# Antibody swaps against a Streptomyces acyl carrier protein

The target is an acyl carrier protein from Streptomyces: MASDREELLTQLTEFVQERLLSEPDPQGLAPDTPLLEWGILTSMNTAQLLTYIRDELGTNIPPTELTGTNFQNLDSITDLVLTLR

Starting antibody Fv, numbered sequentially along each chain: VH: DVQLQESGPSLVKPSQTLSLTCSVTGDSITSDVWSWIRKFPGNRLEYMGYVRPGGNTVYNPSLKSRISITRDTSKNQYYLDLNSVTTEDTATYYCANLVSDYWGQGTLVTVSA VL: DIVLTQSPATLSVTPGNSVSLSCRASQSIIDLLHWYQQKSHESPRLLIKYASELLSGIPSRFSGSGSGTDFTLSINSVETEDFGMYFCQQTDSVIRTFGGGTKLEIK

In silico complex, binder last:
């Protein structure tokens, strides 16, 4: 059901909000918030995200999938993880 | 449609503060990232900094001690203050939303005695 | 700091010929490189994002390639409207940086 995607999106959203943002965004993160363009995801903290996805969510993202298109927002990351499961 | 317009003085004396305003229409400045960029006389572009929707700012380290980007959400404007200018700060200054590729027309600011 | 080095600084071309512009990053930036055009007396305009994604409304004679550290903007059959400055820009770090630019000029 859509609940698996919704749960994954929620987990990824909470990780980015709580672990990667240096200061909370009062508006919060929407699924389509441009993470790369807003400077929320960088090469430095993307490694932390990949580790979280591997260790806590059980998915290894191959290097060929590390692209701006796949990591531009939470929706894209969620869909990528679902595809790789 | 989204429009950005820079305004401010075209001539600033050395050691003064350069202050510019970007007026935004057609979109809210609290819904996206808004930047300042400048182009030097030799056609080199420098990304100066930006403000995020929540108000947090990110500055180019080369300017960090001199730059301030602020905003007034009720006027839908954001601002650049660059302190202690020298003639090396002579440039065309642009406000921009690089996410959606909206740019102001640019304003030439000359720093001279 | 991620430094973007563009070459050549100036590229002279006769309309109708094809050209390639180079941008080299000081460290891998994956595909997080974007190309802008700025014509005389105009504001910059985004042509390509993520190394190869052509923006809507940009003529198909423009294309981009590369990943990691070496990136290329190609223009097939240059038209007179294409002359101007071309800049690469990276978004792999919180501070975006621009390359020094390539001037594309007639002849």
């Amino acid at each position: 059901m859509a609940s698996d995607r919704e749960e994954l999106l929620t987990q990824l959203t909470e990780f980015v909000q709580e672990r990667l943002l240096s200061e909370p965004d009062p508006q919060g993160l929407a699924p389509d918030t441009p993470l790369l363009e807003w400077g929320i995801l960088t090469s430095m903290n993307t490694a932390q995200l990949l580790t979280y996805i591997r260790d806590e969510l059980g998915t290894n993202i191959p290097p060929t999938e590390l692209t701006g298109t796949n990591f531009q927002n939470l929706d894209s990351i969620t869909d990528l993880v679902l595809t790789l499961r | 449609d989204v429009q950005l317009q820079e305004s401010g003085p075209s001539l600033v004396k050395p050691s003064q503060t350069l202050s510019l305003t970007c007026s935004v229409t057609g979109d809210s400045i609290t819904s996206d990232v808004w930047s300042w960029i400048r182009k030097f006389p030799g056609n080199r572009l420098e990304y100066m900094g930006y403000v995020r929707p929540g108000g947090n700012t990110v500055y180019n380290p080369s300017l960090k001690s001199r730059i301030s980007i602020t905003r007034d959400t009720s006027k839908n404007q954001y601002y650049l203050d660059l302190n202690s200018v020298t003639t090396e700060d002579t440039a065309t200054y642009y406000c921009a939303n690089l996410v959606s590729d909206y740019w102001g027309q640019g304003t030439l600011v000359t720093v001279s005695a | 700091d991620i430094v973007l080095t563009q070459s050549p600084a100036t590229l002279s071309v006769t309309p109708g010929n094809s050209v390639s512009l180079s941008c080299r990053a000081s460290q891998s930036i994956i595909d997080l490189l974007h190309w802008y055009q700025q014509k005389s007396h105009e504001s910059p305009r985004l042509l390509i994002k993520y190394a190869s994604e052509l923006l809507s409304g940009i003529p198909s004679r423009f294309s981009g390639s590369g990943s990691g550290t070496d990136f290329t903007l190609s223009i097939n059959s240059v038209e007179t409207e294409d002359f101007g400055m071309y800049f690469c820009q990276q978004t792999d770090s919180v501070i975006r940086t621009f390359g020094g630019g390539t001037k594309l000029e007639i002849k």

All structures and effects described here come from computational prediction rather than measurement.

## The light-chain loops

The first design, L:Val94Thr, is predicted to leave the stability of the complex about the same. (H: and L: mark the antibody's heavy and light chains; residues without a prefix belong to the target.) Valine at this CDR-L3 position rests against Thr42, and threonine, similar in shape, does likewise with no evident benefit from its hydroxyl. The starting sequence remains the baseline, the best design so far, on which each new one is built.

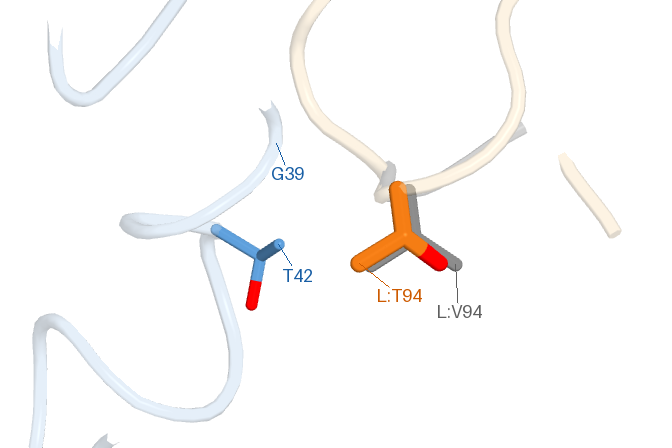
L:Val94Thr beside Gly39 and Thr42, with the old side chain in gray, the new one in orange and target residues in blue. In every panel, a dashed line is a polar contact in that particular model; the discussion ignores those that don't recur across predictions.

H:Gly54Ser/L:Leu32Ala/L:Asp92Asn is expected to hurt badly and is dropped. In the baseline, L:Leu32 lies against Leu36, L:Asp92 hydrogen-bonds to Ser43, and H:Gly54 only brushes Asp25 and Pro26. The variant cannot be placed reliably on the target, so its contacts are unknown. Losing hydrophobic bulk beside Leu36 may matter, but the swaps cannot be judged separately.

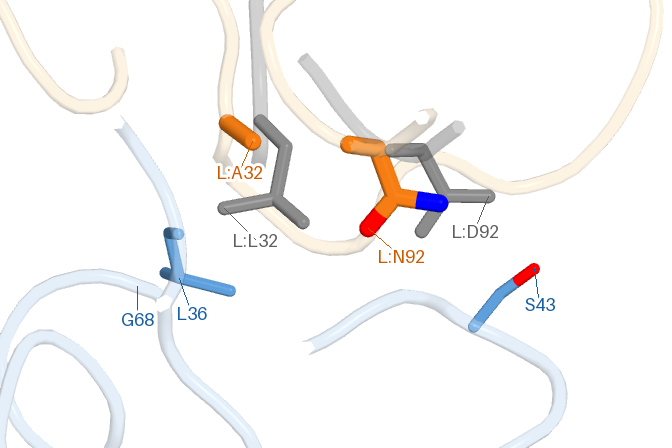
L:Asp92Asn and L:Leu32Ala with Leu36, Ser43 and Gly68.

With H:Gly54Ser/L:Tyr50Trp/L:Val94Ala, the complex is predicted to be stabilized, and this design becomes the baseline. In CDR-L2, tyrosine lay against Leu36, Gly68 and Thr69 and hydrogen-bonded to Glu37. Tryptophan covers Leu36, Glu37 and Gly68 without that bond, while the framework residue L:Lys49 gains a salt bridge to Glu37.

H:Ser54 stays peripheral, and L:Ala94 only grazes Gly39 and Thr42. H:Arg52 loses its bond to the Gly39 backbone, and L:Arg96 its packing against Glu37. The broader ring and the new charge pair plausibly outweigh these losses, though the credit belongs to the set.

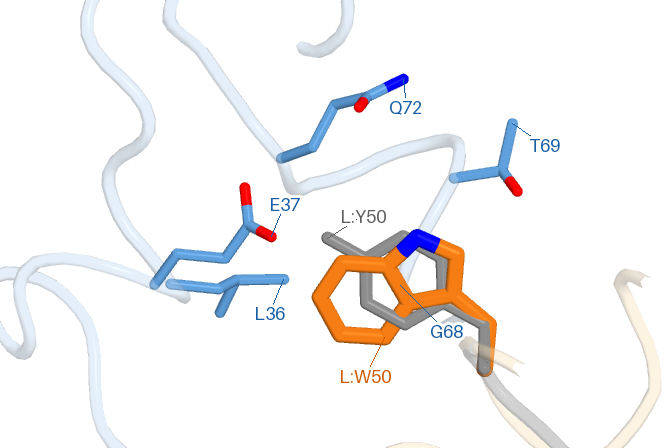
L:Tyr50Trp among Leu36, Glu37, Gly68, Thr69 and Gln72.

H:Ser31Lys/H:Asp32His/L:Asp31Glu is predicted to destabilize the complex severely and is not kept. H:Ser31 hardly reaches Trp38, but H:Asp32 hydrogen-bonds to it, and L:Asp31 sits against Thr67 while bonding to the Gly68 backbone. The variant has no dependable modelled position. One possibility is that these bonds need aspartate's short reach, which even glutamate, with the same charge, would overshoot.

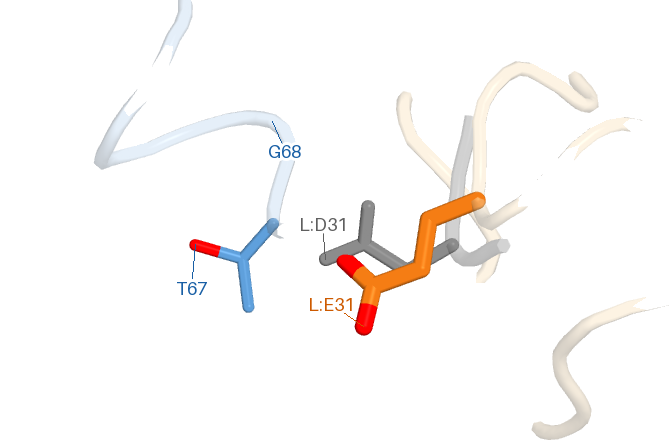
L:Asp31Glu next to Thr67 and Gly68.

## The CDR3 loops

The pair H:Ser100Lys/L:Ser93Thr is expected to help, and both swaps enter the baseline. Position H:100 in CDR-H3 has no lasting contact with the target as either residue, and L:93 skims Thr42 before and after. The contacts do not explain the gain. An added positive charge might suit this acidic target, but that is conjecture.

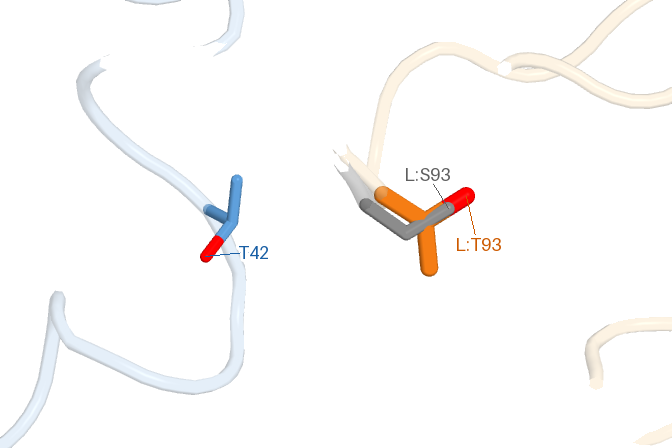
L:Ser93Thr near Thr42.

On its own, L:Thr91Leu is predicted to stabilize the complex and is carried forward. Threonine made only glancing contact with Leu36, whereas leucine packs against Glu37. Glutamate has a nonpolar stem beneath its charged tip, and the longer hydrophobic side chain probably fills space alongside it. Here the gain can be assigned to a single swap.

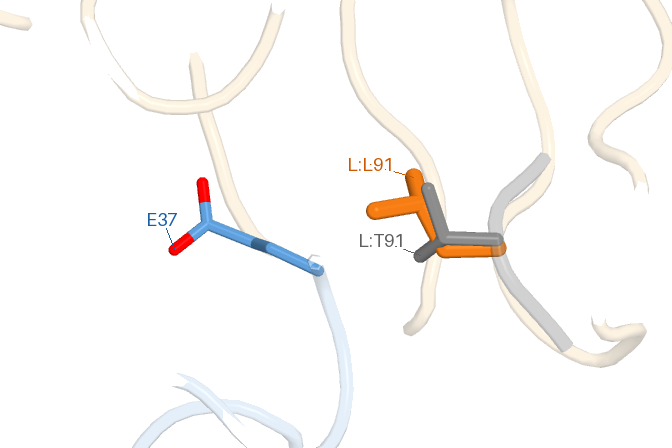
L:Thr91Leu beside Glu37.

## Along Ser43 and Leu66 to Gly68

For L:Ile30Thr, no appreciable change is predicted, so the baseline stands. Isoleucine in CDR-L1 leans on Leu66, which the smaller, more polar threonine scarcely reaches. L:Asp92 also loses some hydrogen bonding to Ser43. Both losses appear tolerable, suggesting that this edge of the interface has some slack.

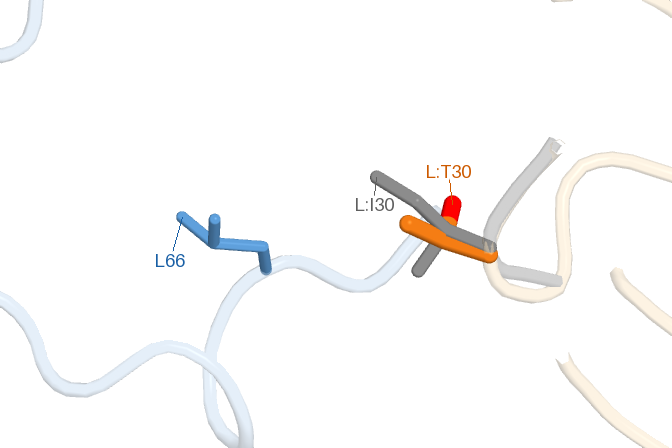
L:Ile30Thr facing Leu66.

L:Trp50Tyr/L:Asp92Gly/L:Thr93Asn is expected to hurt and is set aside. The restored tyrosine covers Leu36 and Gly68 but lacks tryptophan's contact with Glu37. Glycine keeps main-chain hydrogen bonds to Ser43 while giving up the side-chain contacts, and L:Asn93 stays as marginal to Thr42 as threonine was. Thinner coverage at two sites could be responsible, although an indirect effect of asparagine is also possible.

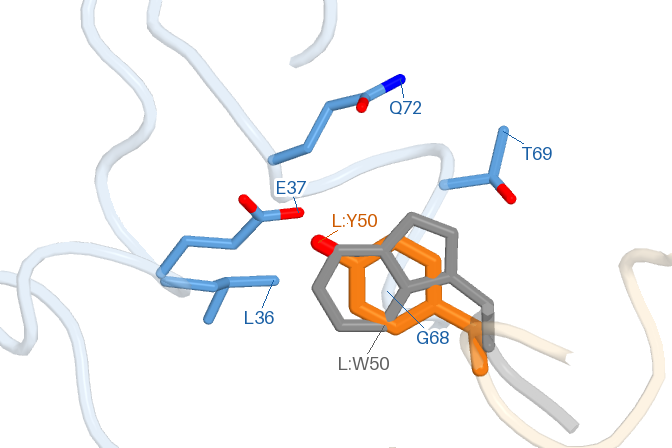
L:Trp50Tyr with Leu36, Glu37, Gly68, Thr69 and Gln72.

The prediction for H:Arg52Lys/L:Asp31Thr/L:Leu32Phe is strong destabilization, and the baseline is retained. Arginine lightly touched Leu21 and the stretch from Trp38 to Ile40; lysine instead forms a salt bridge with Glu23. L:Thr31 keeps the bond to Gly68 but leaves Thr67, and L:Phe32 presses on Leu36 and Gly68, which leucine only brushed.

L:Ile30 also gains contact with Ser43, and L:Glu53 a bond to Thr69. However, H:Tyr50 stops packing against Trp38, and L:Asp92 loses its backbone-to-backbone bond with Ser43. The new contacts may come at the price of a shifted overall fit.

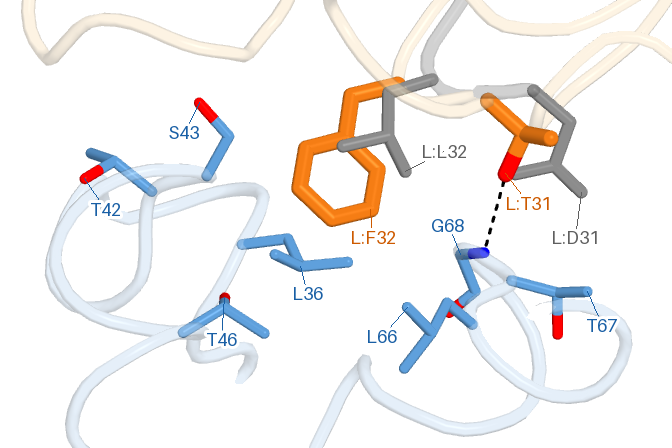
L:Leu32Phe and L:Asp31Thr amid Leu36, Ser43, Leu66, Thr67 and Gly68.

L:Trp50Tyr/L:Asp92Ser/L:Ile95Leu is expected neither to help nor to hurt, and is not adopted. Tyrosine again misses Glu37, serine preserves the backbone pairing with Ser43 and bonds to its side chain, and L:95 stays off the target. H:Arg52 recovers its bond to the Gly39 backbone. Tryptophan at L:50 thus seems replaceable in this setting, which cautions against crediting it alone for the earlier gain.

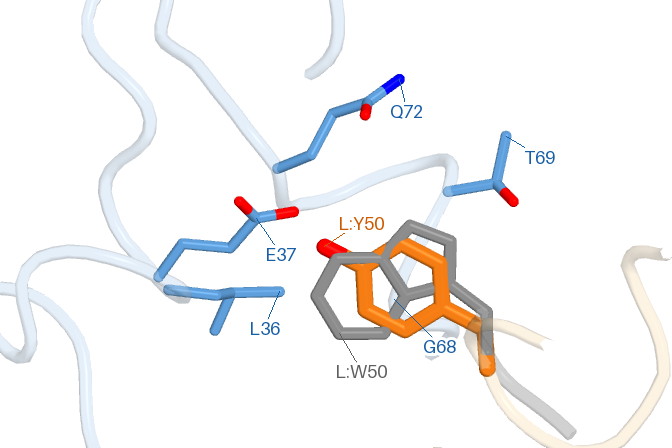
L:Trp50Tyr shown against Leu36, Glu37, Gly68, Thr69 and Gln72.

Combining H:Pro53Leu/L:Ile30Thr/L:Asp92Ala leaves predicted stability roughly level, and the baseline does not move. In CDR-H2, leucine maintains proline's contact with Trp38 and also reaches Gln27. L:Thr30 again loosens the contact with Leu66, and L:Ala92 holds Ser43 only from backbone to backbone. The aspartate side chain looks dispensable, unless the added heavy-chain contact masks its loss.

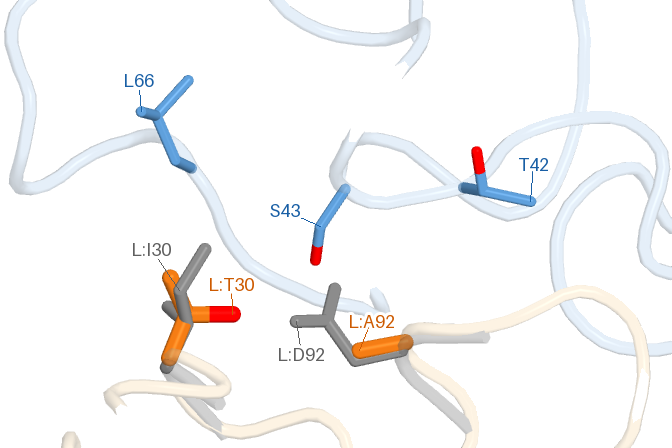
L:Asp92Ala and L:Ile30Thr with Thr42, Ser43 and Leu66.

## Around Trp38 and Ser43

H:Tyr50Asp/L:Asp92Met is predicted to destabilize the complex and is discarded. H:Tyr50 both packed against Trp38 and bonded to its backbone, whereas aspartate makes no stable contact. Methionine lies against Ser43 without any hydrogen bond, and L:Ile30 comes away from Leu66.

New bonds from H:Arg52 to the Trp38 backbone and from L:Glu53 to Thr69, plus L:His34 packing against Glu37, apparently fail to compensate. Either the missing aromatic ring or the lost backbone pairing could account for the decline.

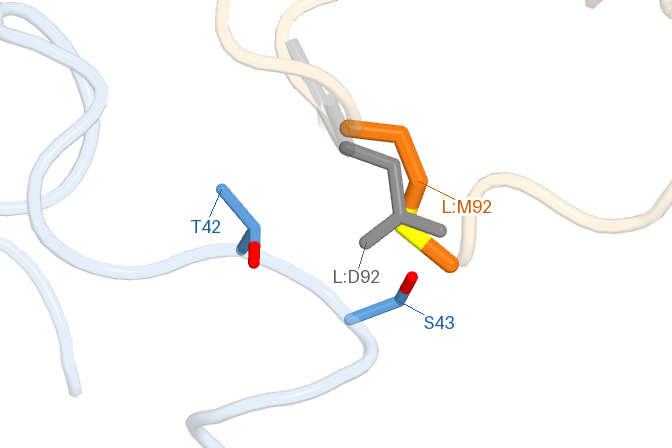
L:Asp92Met next to Thr42 and Ser43.

A large destabilization is predicted for H:Ser54Tyr/L:Ile30Val/L:Asp31Leu, which goes no further. Tyrosine packs against Gln27 and hydrogen-bonds to it, where serine only skimmed Asp25 and Pro26. L:Val30 trades Leu66 for a faint touch on Ser43, and L:Leu31, with no polar group on its side chain, loses the Gly68 bond and merely grazes Leu66 and Thr67.

The contacts of H:Tyr50 with Trp38 and L:Leu91 with Glu37 weaken too, and the backbone pairing with Ser43 disappears. A gain at the rim seems poor exchange for such widespread loosening.

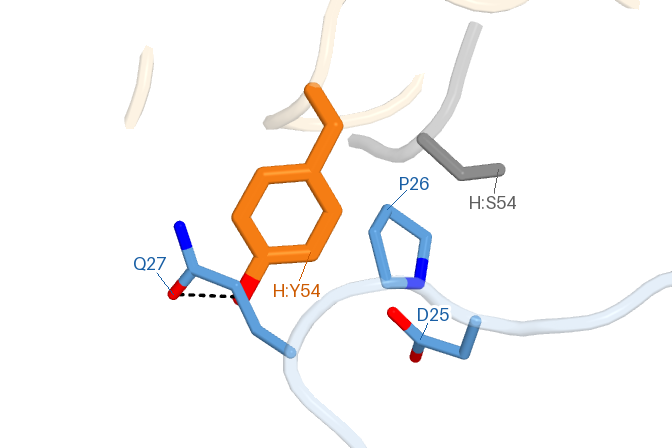
H:Ser54Tyr alongside Asp25, Pro26 and Gln27.

H:Asp32Leu/H:Pro53Arg is expected to hurt greatly, so neither swap is kept. Arginine retains proline's contact with Trp38 and adds a salt bridge to Asp25, packing against Asp25 and Gln27, and a bond to the Gly28 backbone. Leucine, however, cannot reproduce the hydrogen bond from H:Asp32 to Trp38, and the packing of H:Tyr50 there is lost. This suggests that the hold on Trp38 matters more than extra contacts with the neighboring loop.

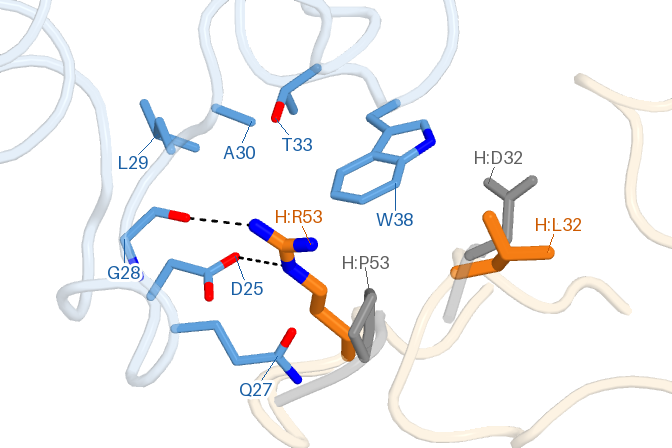
H:Pro53Arg and H:Asp32Leu with Asp25, Gln27, Gly28 and Trp38.

With H:Arg52Pro/H:Leu98Asp/L:Asp92Ser, the complex is predicted to be heavily destabilized, and the design is dropped. Proline gives up arginine's light contacts around Trp38, and H:Asp98 loses leucine's slight touch on Glu37. L:Leu91 also leaves Glu37, although L:Arg96 gains a bond to the Leu36 backbone.

L:Ser92 still bonds to Ser43 and was tolerated earlier, so suspicion falls on the heavy chain. Proline may distort CDR-H2, and aspartate may be repelled by Glu37.

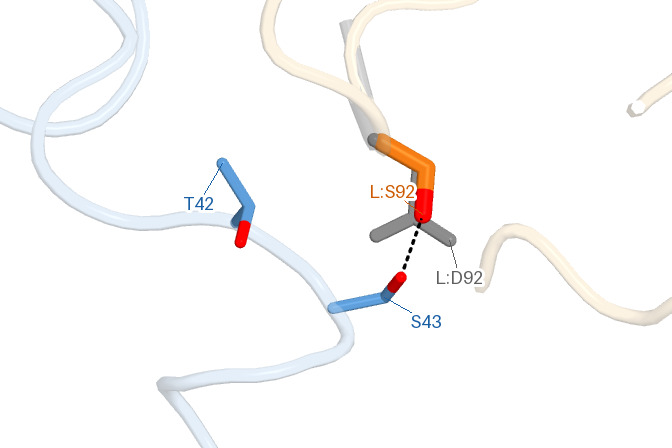
L:Asp92Ser near Thr42 and Ser43.

L:Ile30Val/L:Asp92Gly is expected to make little difference, leaving the baseline in place. Valine has only a tenuous contact with Leu66, and glycine holds Ser43 through its main chain alone. Both positions apparently accept smaller residues. The earlier decline with L:Trp50Tyr/L:Asp92Gly/L:Thr93Asn therefore more likely reflects the asparagine or the combination than glycine itself.

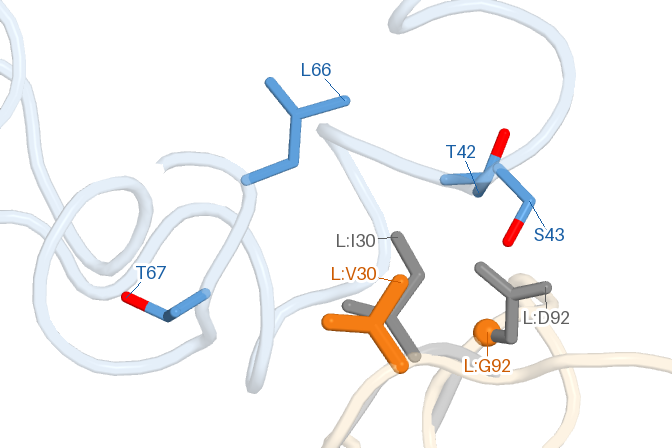
L:Asp92Gly and L:Ile30Val with Thr42, Ser43, Leu66 and Thr67.

## The interface as a whole

The best design carries H:Gly54Ser/H:Ser100Lys/L:Tyr50Trp/L:Thr91Leu/L:Ser93Thr/L:Val94Ala. It is predicted to form a far more stable complex than the starting antibody, with a confidently modelled interface.

Its sequence is: VH: DVQLQESGPSLVKPSQTLSLTCSVTGDSITSDVWSWIRKFPGNRLEYMGYVRPSGNTVYNPSLKSRISITRDTSKNQYYLDLNSVTTEDTATYYCANLVKDYWGQGTLVTVSA VL: DIVLTQSPATLSVTPGNSVSLSCRASQSIIDLLHWYQQKSHESPRLLIKWASELLSGIPSRFSGSGSGTDFTLSINSVETEDFGMYFCQQLDTAIRTFGGGTKLEIK

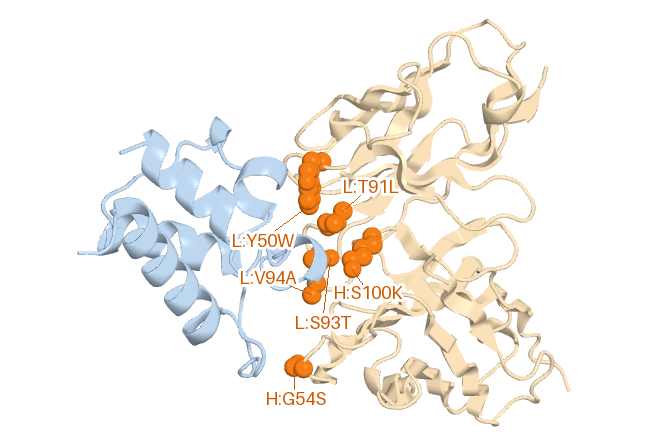
The whole final complex, with the target in pale blue, the antibody in pale orange and side chains that differ from the start as orange spheres.

The predictions favor a binder centered on the helical stretch from Leu36 to Trp38. Around Glu37, they favor hydrophobic cover from L:Leu91, H:Val99 and an aromatic ring at L:50, with positive residues nearby: L:Lys49 pairs with the carboxylate and L:Arg96 bonds to the backbone. Leucine at L:91 is the only gain traced to one swap.

Trp38 is best served by a short hydrogen-bonding partner at H:Asp32 and by packing from H:Val33, H:Tyr50 and H:Pro53. Farther out, H:Asn56 bonds to Glu23, and L:Asp31 holds Thr67 and the Gly68 backbone. At Ser43, the backbone pairing appears to matter more than the side chain, since glycine, alanine and serine each fit at L:92 in some setting. L:30 and L:94 also accept modest changes.

The predictions argue against replacing H:Asp32, H:Arg52, L:Asp31 or L:Leu32. Every design that did so fares far worse, though always with other swaps present. They also discourage placing aspartate at H:50 or H:98, and gaining contacts with the loop from Glu23 to Gly28 at the expense of the hold on Trp38.